# A nanobody against a MoaD/ThiS family protein

The target is a bacterial MoaD/ThiS family protein, and the binder is a nanobody. Residues are numbered sequentially along each chain as shown.

Target sequence: MKIKVELKGFPIVSDVIGKKSLELDIDGRTLSDVIENLIGLYGTKVKEAFYDEKGRFDPIIQVALNGKTFVSPEEFGRPILQDGDTVAFLLLLAGG

Starting design, the first template: EVQLVESGGGLVQAGGSLRLSCVASGIEELSYFMAWYRQPPGNERDWVATISKGRTKYADSVKGRFTVSRDNAKNTLYLQMNSLEPEDTATYYCWDFEYEIWGQGTLVTVSS

Co-folded model of the target and the binder:
């Protein structure tokens, strides 16, 4: 299925990928599938940007589906994606 | 050129309420993703809330007390702050994720 990915305020990842938005063709239906696909395509710098040193999804990153619904990390394994969905990763800024 | 201007800050007693405004200019409509942050005196900016088209996510410290809303006709993002505590004293900033810009900030002082 085709998923659009947007990186909002997220230069650590958008610089590695070379763009702030892209389309993925994934075999799964979960946010975890999207993230694993990105890591597979662009390498460990993407993994390090999404996960903290304890392997948890970094709480300074918020995820929104279709510009509207926020998705928490507890839901990343649920098959909630549909073909043509847009997933936005929003990096929260800490410190000015 | 896109600009954000916060207003509505002031001095308020603990338990009181304030509504902050963030007016966007230079665009026809508000961005889908916007946020409120705050910077307590002598500290770093802390995330307060993020708003999407119709949902809001809040920091734990403000849940149930603060509400974000938008008025697209006025290009304005609001932060309604209720049950204010001295720990809410800070300069409040709005942030636009699309244009990656800050407002100038508005000071909120909560007295005990």

Every structure and every verdict on binding here is computed, and none has been measured in an experiment.

## F33W/T50D/F97Y/E98S

Problem: This mutant changes Phe33 in CDR1, Thr50 in CDR2, and Phe97 and Glu98 in CDR3. With all four substitutions in place, would the binder hold the target more firmly?

Solution: No, it is predicted to hold far less firmly, so the starting design remains the template. There, Phe33 and Phe97 lie against the target's Lys8 and Leu90, Thr50 hydrogen-bonds to Gln62, and Glu98 forms a salt bridge with Lys8. The model cannot place the mutant reliably. Serine has no charge to offer Lys8, a likely cost, but the four effects cannot be separated.

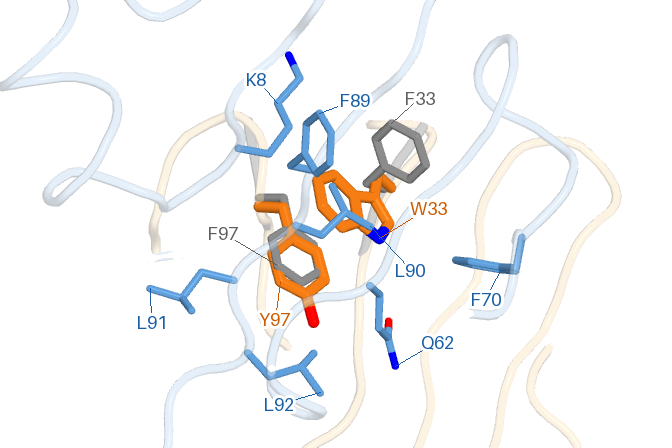
F33W and F97Y, laid onto the earlier design's pose, with old side chains gray, new ones orange and target residues including Lys8, Phe70 and Leu90 blue. Here and below, any dashes link polar atoms that lie close in one sampled model; the discussion ignores those that don't recur across predictions.

## S52G/K57R/E98D/E100V

Problem: Two substitutions fall in CDR2 and two in CDR3. Rank this mutant against the template: which is predicted to bind the target more strongly?

Solution: The template, by a wide margin in the prediction, and it stays in place. Its Ser52 bonds to the backbone of Lys68, Lys57 rests on Gln62 and Phe70, and Glu98 pairs with Lys8. Glu100 pairs with Lys20 and also bonds to the backbone of Gly9. No dependable arrangement emerges for the mutant. Uncharged Val100 cannot replace the pairing with Lys20, which may contribute to the loss.

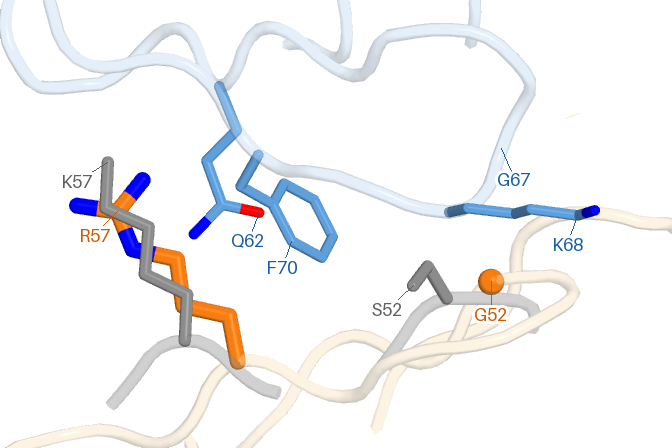
K57R and S52G, with target residues Gln62, Gly67, Lys68 and Phe70.

## Y32K

Problem: A single CDR1 substitution exchanges an aromatic side chain for a positively charged one. Assuming this mutant were built, would it be expected to beat the template?

Solution: Most likely, yes: it is predicted to bind better, and it becomes the template. Tyr32 makes no lasting contact with the target, whereas Lys32 forms a salt bridge with the target's Glu6. Opposite charges attract, so this new pairing is the probable reason. Because the substitution stands alone, the predicted gain belongs to it.

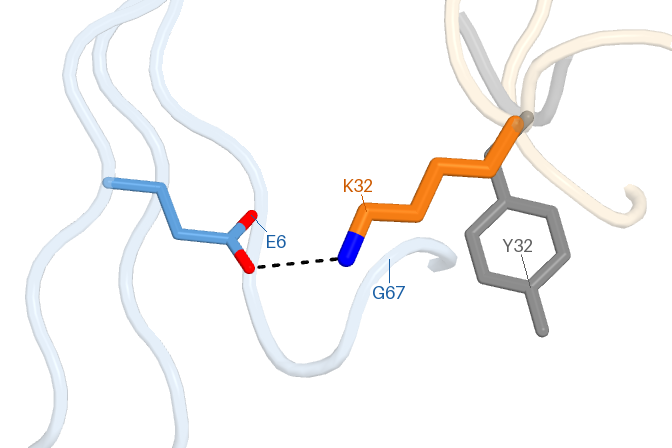
Y32K, with target residues Glu6 and Gly67.

## F33Y/S52A/K53P/R55T

Problem: One substitution is in CDR1 and three are in CDR2, and Lys32 is kept. Would the binder now hold the target more firmly?

Solution: Yes, more firmly, according to the prediction, and all four substitutions enter the template. Tyr33 keeps Ala64, Ala88 and Leu90 and gains Lys8, but gives up Gly67. Ala52 loses Ser52's bond to the backbone of Lys68 and now touches Gly67 and Phe70. Pro53 rests on Gly67, while the backbone bond to Gly67 passes from residue 53 to Gly54. Thr55 still covers Lys68 and Phe70. Glu100 loses its bond to Gly9. Removing Arg55's positive charge from beside Lys68 may help, though no single substitution is isolated.

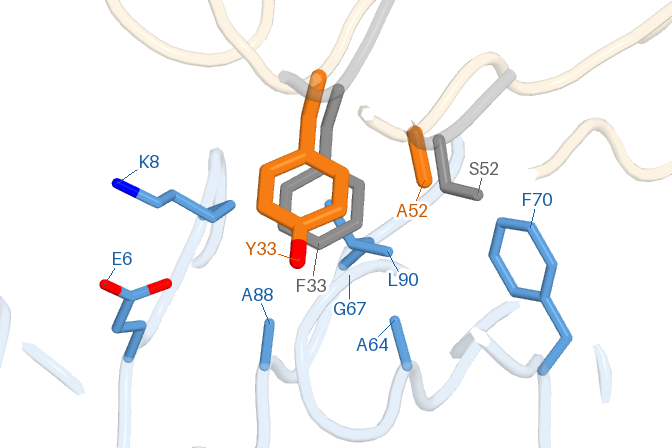
F33Y and S52A, with target residues including Lys8, Ala64, Gly67, Phe70 and Leu90.

## K32A/T55Y/F97Y/Y99N

Problem: This mutant alters one position in CDR1, one in CDR2 and two in CDR3. Which is predicted to bind more strongly, mutant or template?

Solution: The template is predicted to bind much more strongly, and it is retained. In it, Thr55 covers Lys68 and Phe70, and Phe97 covers Lys8 and Leu90. Tyr99 has no steady partner, and neither does Lys32, whose salt bridge does not persist in this template. The mutant's pose is too uncertain to read. Tyr55 is much bulkier than threonine and may fit poorly, but the contacts cannot settle which change matters.

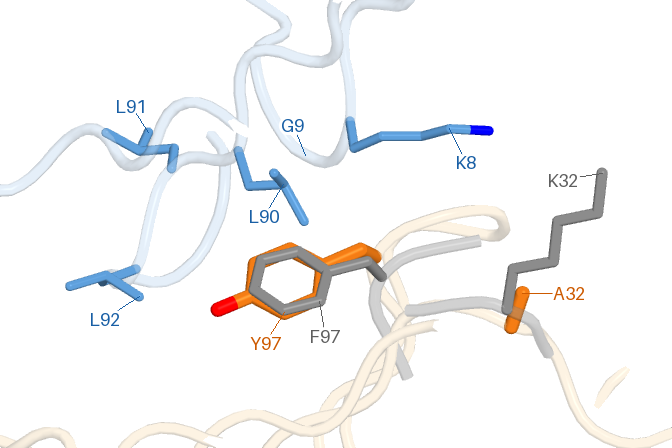
F97Y and K32A, with target residues Lys8, Gly9, Leu90, Leu91 and Leu92.

## G54P/K57I

Problem: Both substitutions are in CDR2, one introducing a rigid proline and the other removing a positive charge. Would this mutant be expected to beat the template?

Solution: Probably not; it is predicted to fall short, and the template stands. Gly54's backbone bond to Gly67 disappears, and Pro54 rests on Lys68 instead. Ile57 keeps Phe70 and adds Gln62. Lys32 and Tyr33 now reach Gly67, but Ala52 and Pro53 leave it. Thr55 trades its packing against Lys68 for a bond to that residue's backbone. Proline is poorly suited to backbone hydrogen bonding, which probably explains the lost bond, if not the whole result.

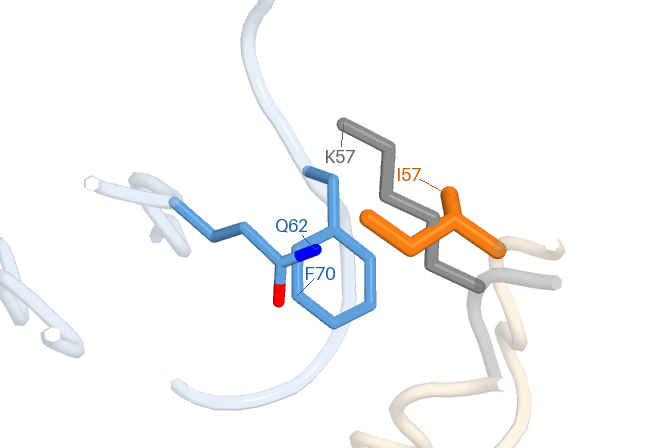
K57I, with target residues Gln62 and Phe70.

## T50M/P53N/K57I/F97M

Problem: Three CDR2 positions and one in CDR3 change together. Would the binder hold the target more firmly with them?

Solution: No, far less firmly in the prediction, and none is carried forward. The template's Thr50 bonds to Gln62 and touches Phe70, Pro53 sits on Gly67, Lys57 meets Phe70, and Phe97 covers Lys8 and Leu90. For the mutant, the modelled interface is not trustworthy. Met50 lacks the hydroxyl group of threonine, so losing the bond to Gln62 is one plausible cost among several.

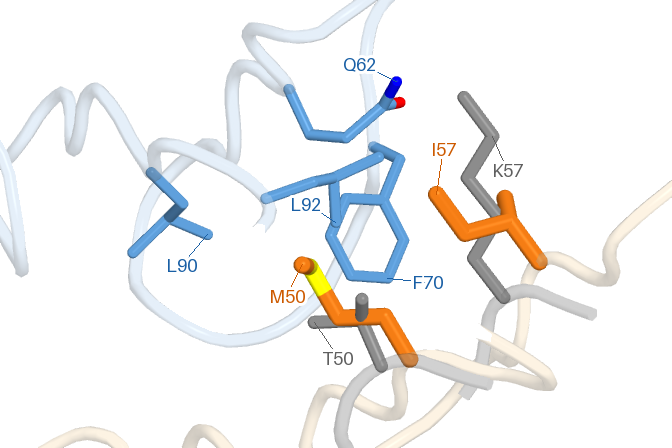
T50M and K57I, with target residues Gln62, Phe70, Leu90 and Leu92.

## G54D/F97Y

Problem: One substitution adds a negative charge in CDR2, and the other adds a hydroxyl group in CDR3. Rank the mutant against the template: which is predicted to bind more strongly?

Solution: The mutant appears stronger in the prediction, and both substitutions join the template. Asp54 keeps the backbone bond to Gly67 and now also lies against Lys68. Tyr97 retains Lys8 and Leu90, adds Gly9, and bonds through its side chain to the backbone of Leu91. Glu100 no longer touches Gly9. Tyrosine's hydroxyl probably accounts for the new bond, but the pair's gain cannot be divided between its members.

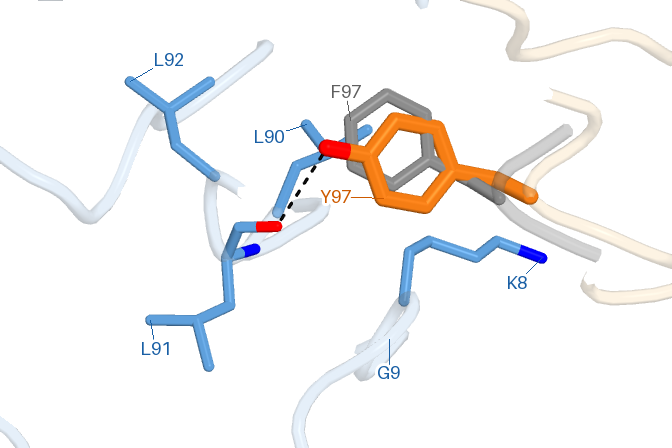
F97Y, with target residues Lys8, Gly9, Leu90, Leu91 and Leu92.

## T55D/Y97L

Problem: Here the CDR2 position receives an acid and the CDR3 position an aliphatic side chain. Would the mutant be expected to beat the template?

Solution: Probably not; the prediction puts it far behind, and the template is unchanged. Asp55 still covers Lys68 and Phe70 and gains a bond to the backbone of Phe70, but loses Thr69. Leu97 keeps Lys8 and Leu90, yet gives up Gly9 and the bond to Leu91. Ala52 also loses Gly67. Leucine has no hydroxyl to replace tyrosine's, a likely part of the loss.

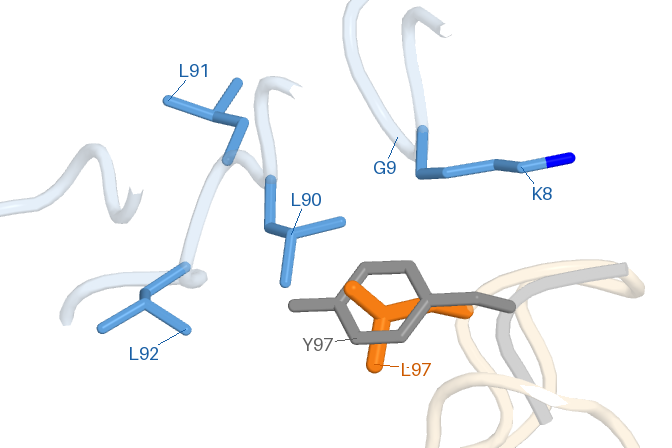
Y97L, with target residues Lys8, Gly9, Leu90, Leu91 and Leu92.

## Y33F/T50S/T55I/E98T

Problem: This mutant makes one substitution in CDR1, two in CDR2 and one in CDR3. Would it hold the target more firmly?

Solution: No, it is predicted to hold much less firmly, so the template stays. Tyr33 there covers Lys8, Ala64, Ala88 and Leu90; Thr50 serves Gln62 and Phe70; Thr55 spans Lys68, Thr69 and Phe70; Glu98 pairs with Lys8. The mutant yields no pose worth interpreting. Thr98 is uncharged and cannot keep that salt bridge, a probable cost, though the other changes may weigh as much.

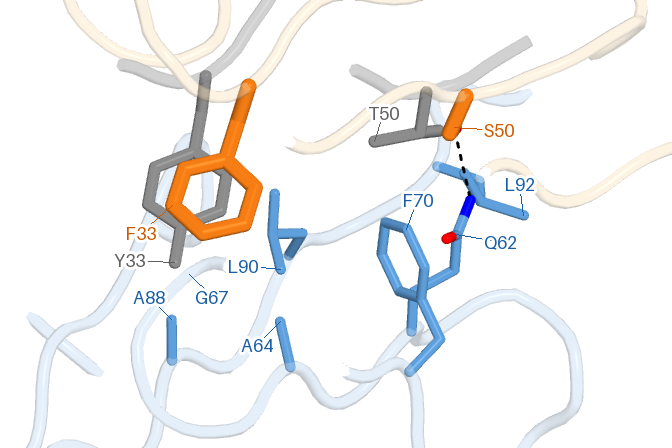
Y33F and T50S, with target residues including Gln62, Ala64, Phe70, Ala88 and Leu90.

## T50S

Problem: A lone CDR2 substitution keeps the hydroxyl group but removes a methyl group. Which is predicted to bind more strongly, this mutant or the template?

Solution: The template, by a large predicted margin, and Thr50 is kept. Ser50 still bonds to Gln62 and rests on Phe70. The visible damage lies elsewhere: Tyr97 loses Gly9 and its bond to the backbone of Leu91. The smaller side chain may fill its space less well, but the contacts do not show how that would disturb Tyr97.

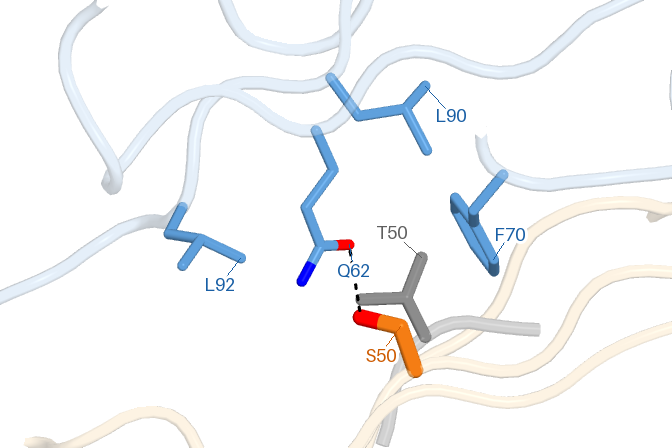
T50S, with target residues Gln62, Phe70, Leu90 and Leu92.

## P53T/W95Y

Problem: One substitution replaces a CDR2 proline, and the other exchanges one CDR3 aromatic for another. Would this mutant be expected to beat the template?

Solution: Probably not; it is predicted to bind less well, and the template remains. Thr53 exchanges Pro53's packing on Gly67 for a backbone-to-backbone bond with the same residue. Tyr95 still meets Leu93, as Trp95 does, and Tyr33 gains Gly67. These contacts do not explain the drop. Tyrosine's smaller surface against Leu93 is one possibility.

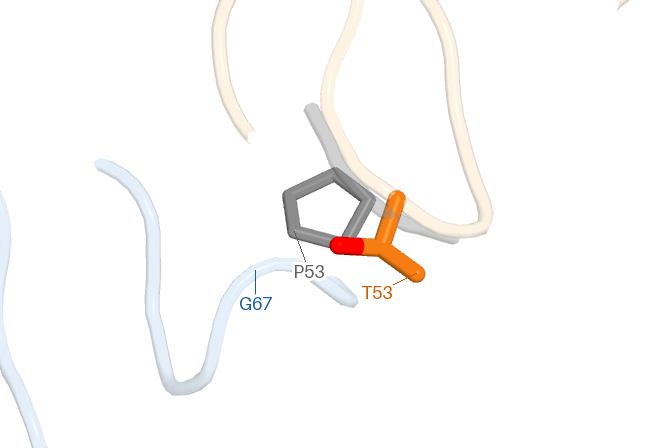
P53T, with target residue Gly67.

## E28D/K32E/T55Y/Y99N

Problem: Two CDR1 positions, one in CDR2 and one in CDR3 change at once. Would the binder hold the target more firmly?

Solution: No, far less firmly by prediction, and all four are dropped. Positions 28, 32 and 99 have no steady target partner before or after. Tyr55 covers Lys68, Thr69 and Phe70 just as Thr55 does. Glu100 gains Gly9, while Tyr97 loses both Gly9 and its bond to Leu91. That lost bond may matter, but the contacts do not reveal which substitution causes it.

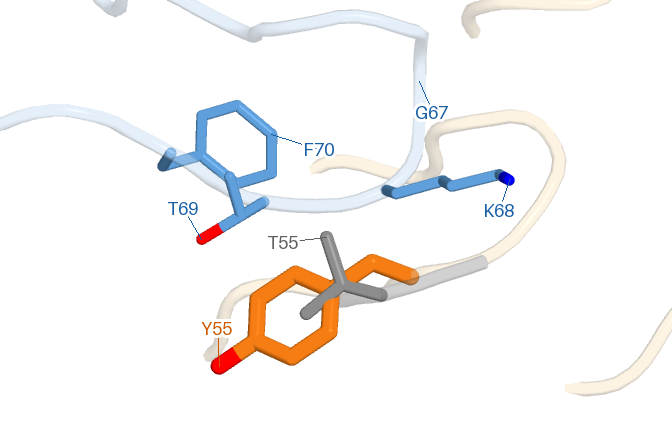
T55Y, with target residues Gly67, Lys68, Thr69 and Phe70.

## Y33L/T50N/P53R/T56P

Problem: One CDR1 position and three in CDR2 are altered. Rank this mutant against the template: which is predicted to bind more strongly?

Solution: The template is predicted to be far stronger, and it carries on unchanged. Its Tyr33 lies on Lys8, Ala64, Ala88 and Leu90, Thr50 engages Gln62 and Phe70, Pro53 meets Gly67, and Thr56 only grazes Phe70. The mutant cannot be positioned with any assurance. Leucine lacks Tyr33's aromatic ring, which could weaken that patch, but the blame remains shared.

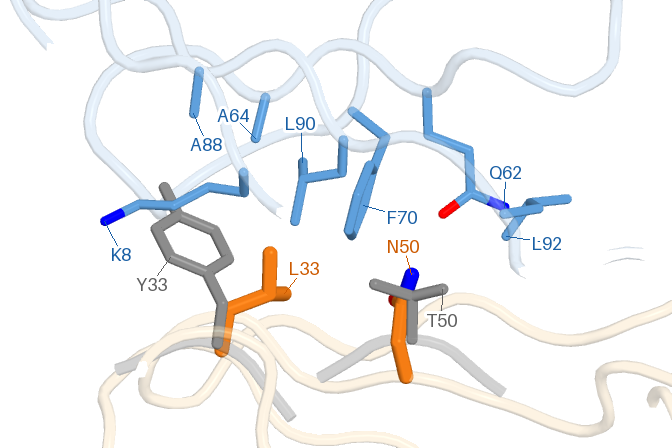
Y33L and T50N, laid onto the earlier design's pose, with target residues including Lys8, Gln62, Phe70 and Leu90.

## P53E/Y97F/E98D/Y99N

Problem: This mutant combines one CDR2 substitution with three in CDR3. Would it be expected to beat the template?

Solution: Probably not; it is predicted to fall short, and the template holds its place. Glu53 replaces packing on Gly67 with a backbone-to-backbone bond. Asp98 preserves the salt bridge with Lys8, and position 99 stays without a steady partner. Phe97 keeps Lys8 and Leu90 but loses Gly9 and the bond to Leu91. Phenylalanine has no hydroxyl, the likely reason for that lost bond.

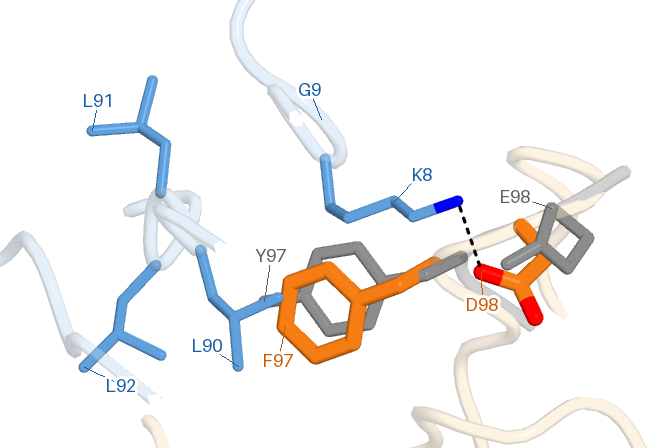
Y97F and E98D, with target residues Lys8, Gly9, Leu90, Leu91 and Leu92.

## Y33S/P53S/D54R/E100D

Problem: Substitutions in all three CDRs include a charge reversal at position 54. Would the binder hold the target more firmly?

Solution: No, the prediction is for a much looser hold, and the template persists. In it, Tyr33 covers Lys8 and Leu90, Pro53 meets Gly67, Asp54 bonds to Gly67 and lies on Lys68, and Glu100 pairs with Lys20. The mutant's modelled placement is unreliable. Arg54 would bring positive charge toward Lys68, a plausible source of repulsion, though not an isolated one.

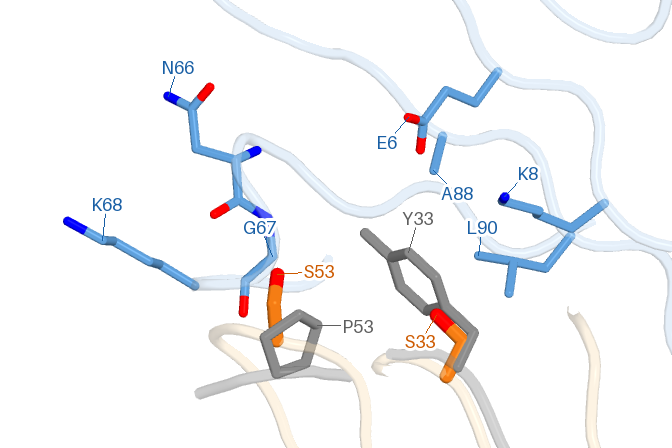
Y33S and P53S, laid onto the earlier design's pose, with target residues including Lys8, Gly67, Lys68 and Leu90.

## T55W

Problem: A single CDR2 substitution replaces a small polar side chain with the largest aromatic one. Which is predicted to bind more strongly, the mutant or the template?

Solution: The template, by a wide predicted margin, so Thr55 stays. Trp55 keeps Lys68, Thr69 and Phe70 and adds Ala64, and Glu100 regains its bond to the backbone of Gly9. In exchange, Trp47 loses Gln62, Thr50 loses Phe70, and Ala52 loses Gly67. Tryptophan's bulk probably disturbs these neighbors. Here the predicted loss belongs to one substitution.

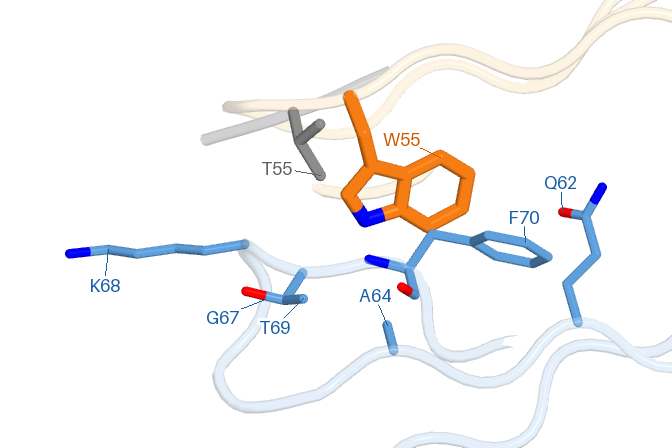
T55W, with target residues including Gln62, Ala64, Lys68, Thr69 and Phe70.

## Y33R/T55E/K57H/E100K

Problem: Charge changes at most of these positions, which span all three CDRs. Would the mutant be expected to beat the template?

Solution: Probably not; it is predicted to trail far behind, and the template is kept. The contacts at stake are Tyr33 on Lys8 and Leu90, Thr55 on Lys68 through Phe70, Lys57 on Phe70, and Glu100's salt bridge with Lys20. The model finds no convincing pose. Lys100 would set like charges against each other at Lys20, a probable but unseparated cost.

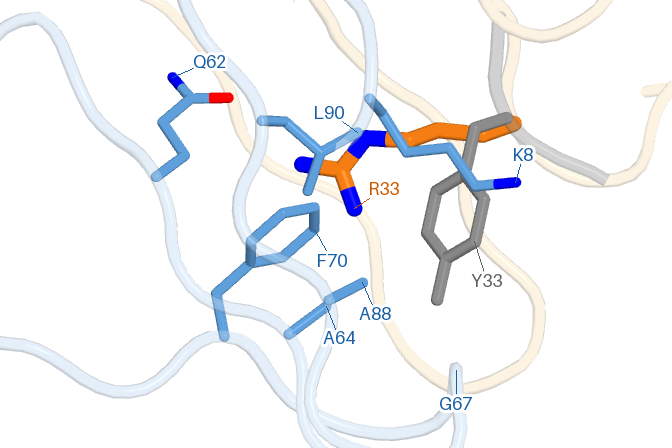
Y33R, laid onto the earlier design's pose, with target residues including Lys8, Ala64, Phe70 and Leu90.

## T55I/Y97R/E98Q/E100D

Problem: One CDR2 substitution joins three in CDR3. Would the binder hold the target more firmly?

Solution: No, far less firmly, the prediction says, and the template is again unchanged. Its Tyr97 covers Lys8, Gly9 and Leu90 and bonds to Leu91's backbone, while Glu98 and Glu100 pair with Lys8 and Lys20. No credible pose is found for the mutant. Arg97 adds positive charge near Lys8 just as Gln98 removes the negative one, a likely penalty.

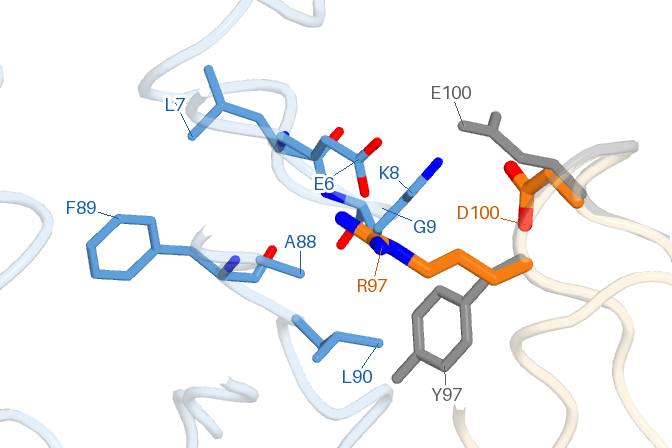
Y97R and E100D, laid onto the earlier design's pose, with target residues including Lys8, Gly9 and Leu90.

## The final design

The best design is the template carrying Y32K/F33Y/S52A/K53P/G54D/R55T/F97Y. It is predicted to bind far better than the starting design, with a confidently modelled interface.

Final sequence: EVQLVESGGGLVQAGGSLRLSCVASGIEELSKYMAWYRQPPGNERDWVATIAPDTTKYADSVKGRFTVSRDNAKNTLYLQMNSLEPEDTATYYCWDYEYEIWGQGTLVTVSS

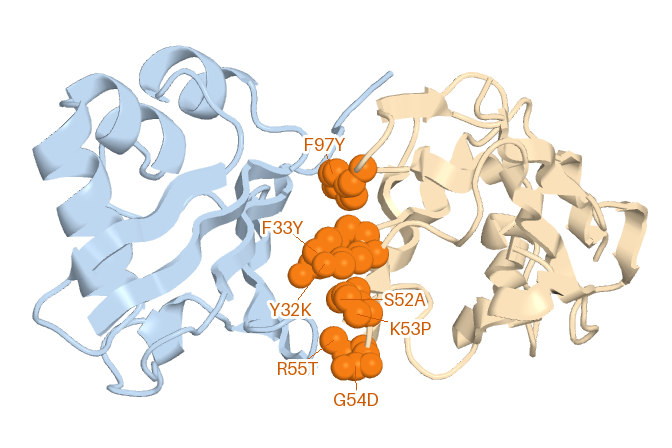
The whole final complex, with the target pale blue, the binder pale orange and the side chains that differ from the start shown as orange spheres.

## What this target wants from a binder

The predictions favor matching the target's positive charges with acids. Glu98 faces Lys8, Glu100 faces Lys20, and Asp54 lies on Lys68. Uncharged or reversed replacements appear only in mutants that fared worse, always alongside other changes. Aspartate at 98 keeps its salt bridge, but has not been tested alone.

Aromatic side chains suit the surface around Lys8 and Leu90. Tyr33 and Tyr97 serve there, and Tyr97's hydroxyl also secures the backbone of Leu91. Leucine or phenylalanine at 97 loses that bond. Trp95, Tyr37 and Trp102 meet Leu93, and Trp47 covers Gln62 and Leu92.

CDR2 seems to need compact side chains. The clearest evidence is at Thr50 and Thr55, where T50S and T55W are each predicted to be severe losses on their own. Ala52 and Pro53 sit close to Gly67, and the replacements tried for Pro53 all came in weaker mutants, though never singly. Lys57 touches Phe70, and its substitutions remain similarly unresolved.

Lys32 brought a predicted gain by itself, but its contact with Glu6 does not last into the final design, so its role there is uncertain. Overall, the predictions favor avoiding added positive charge near Lys8, Lys20 and Lys68, bulk at position 55, and the loss of Tyr97's hydroxyl.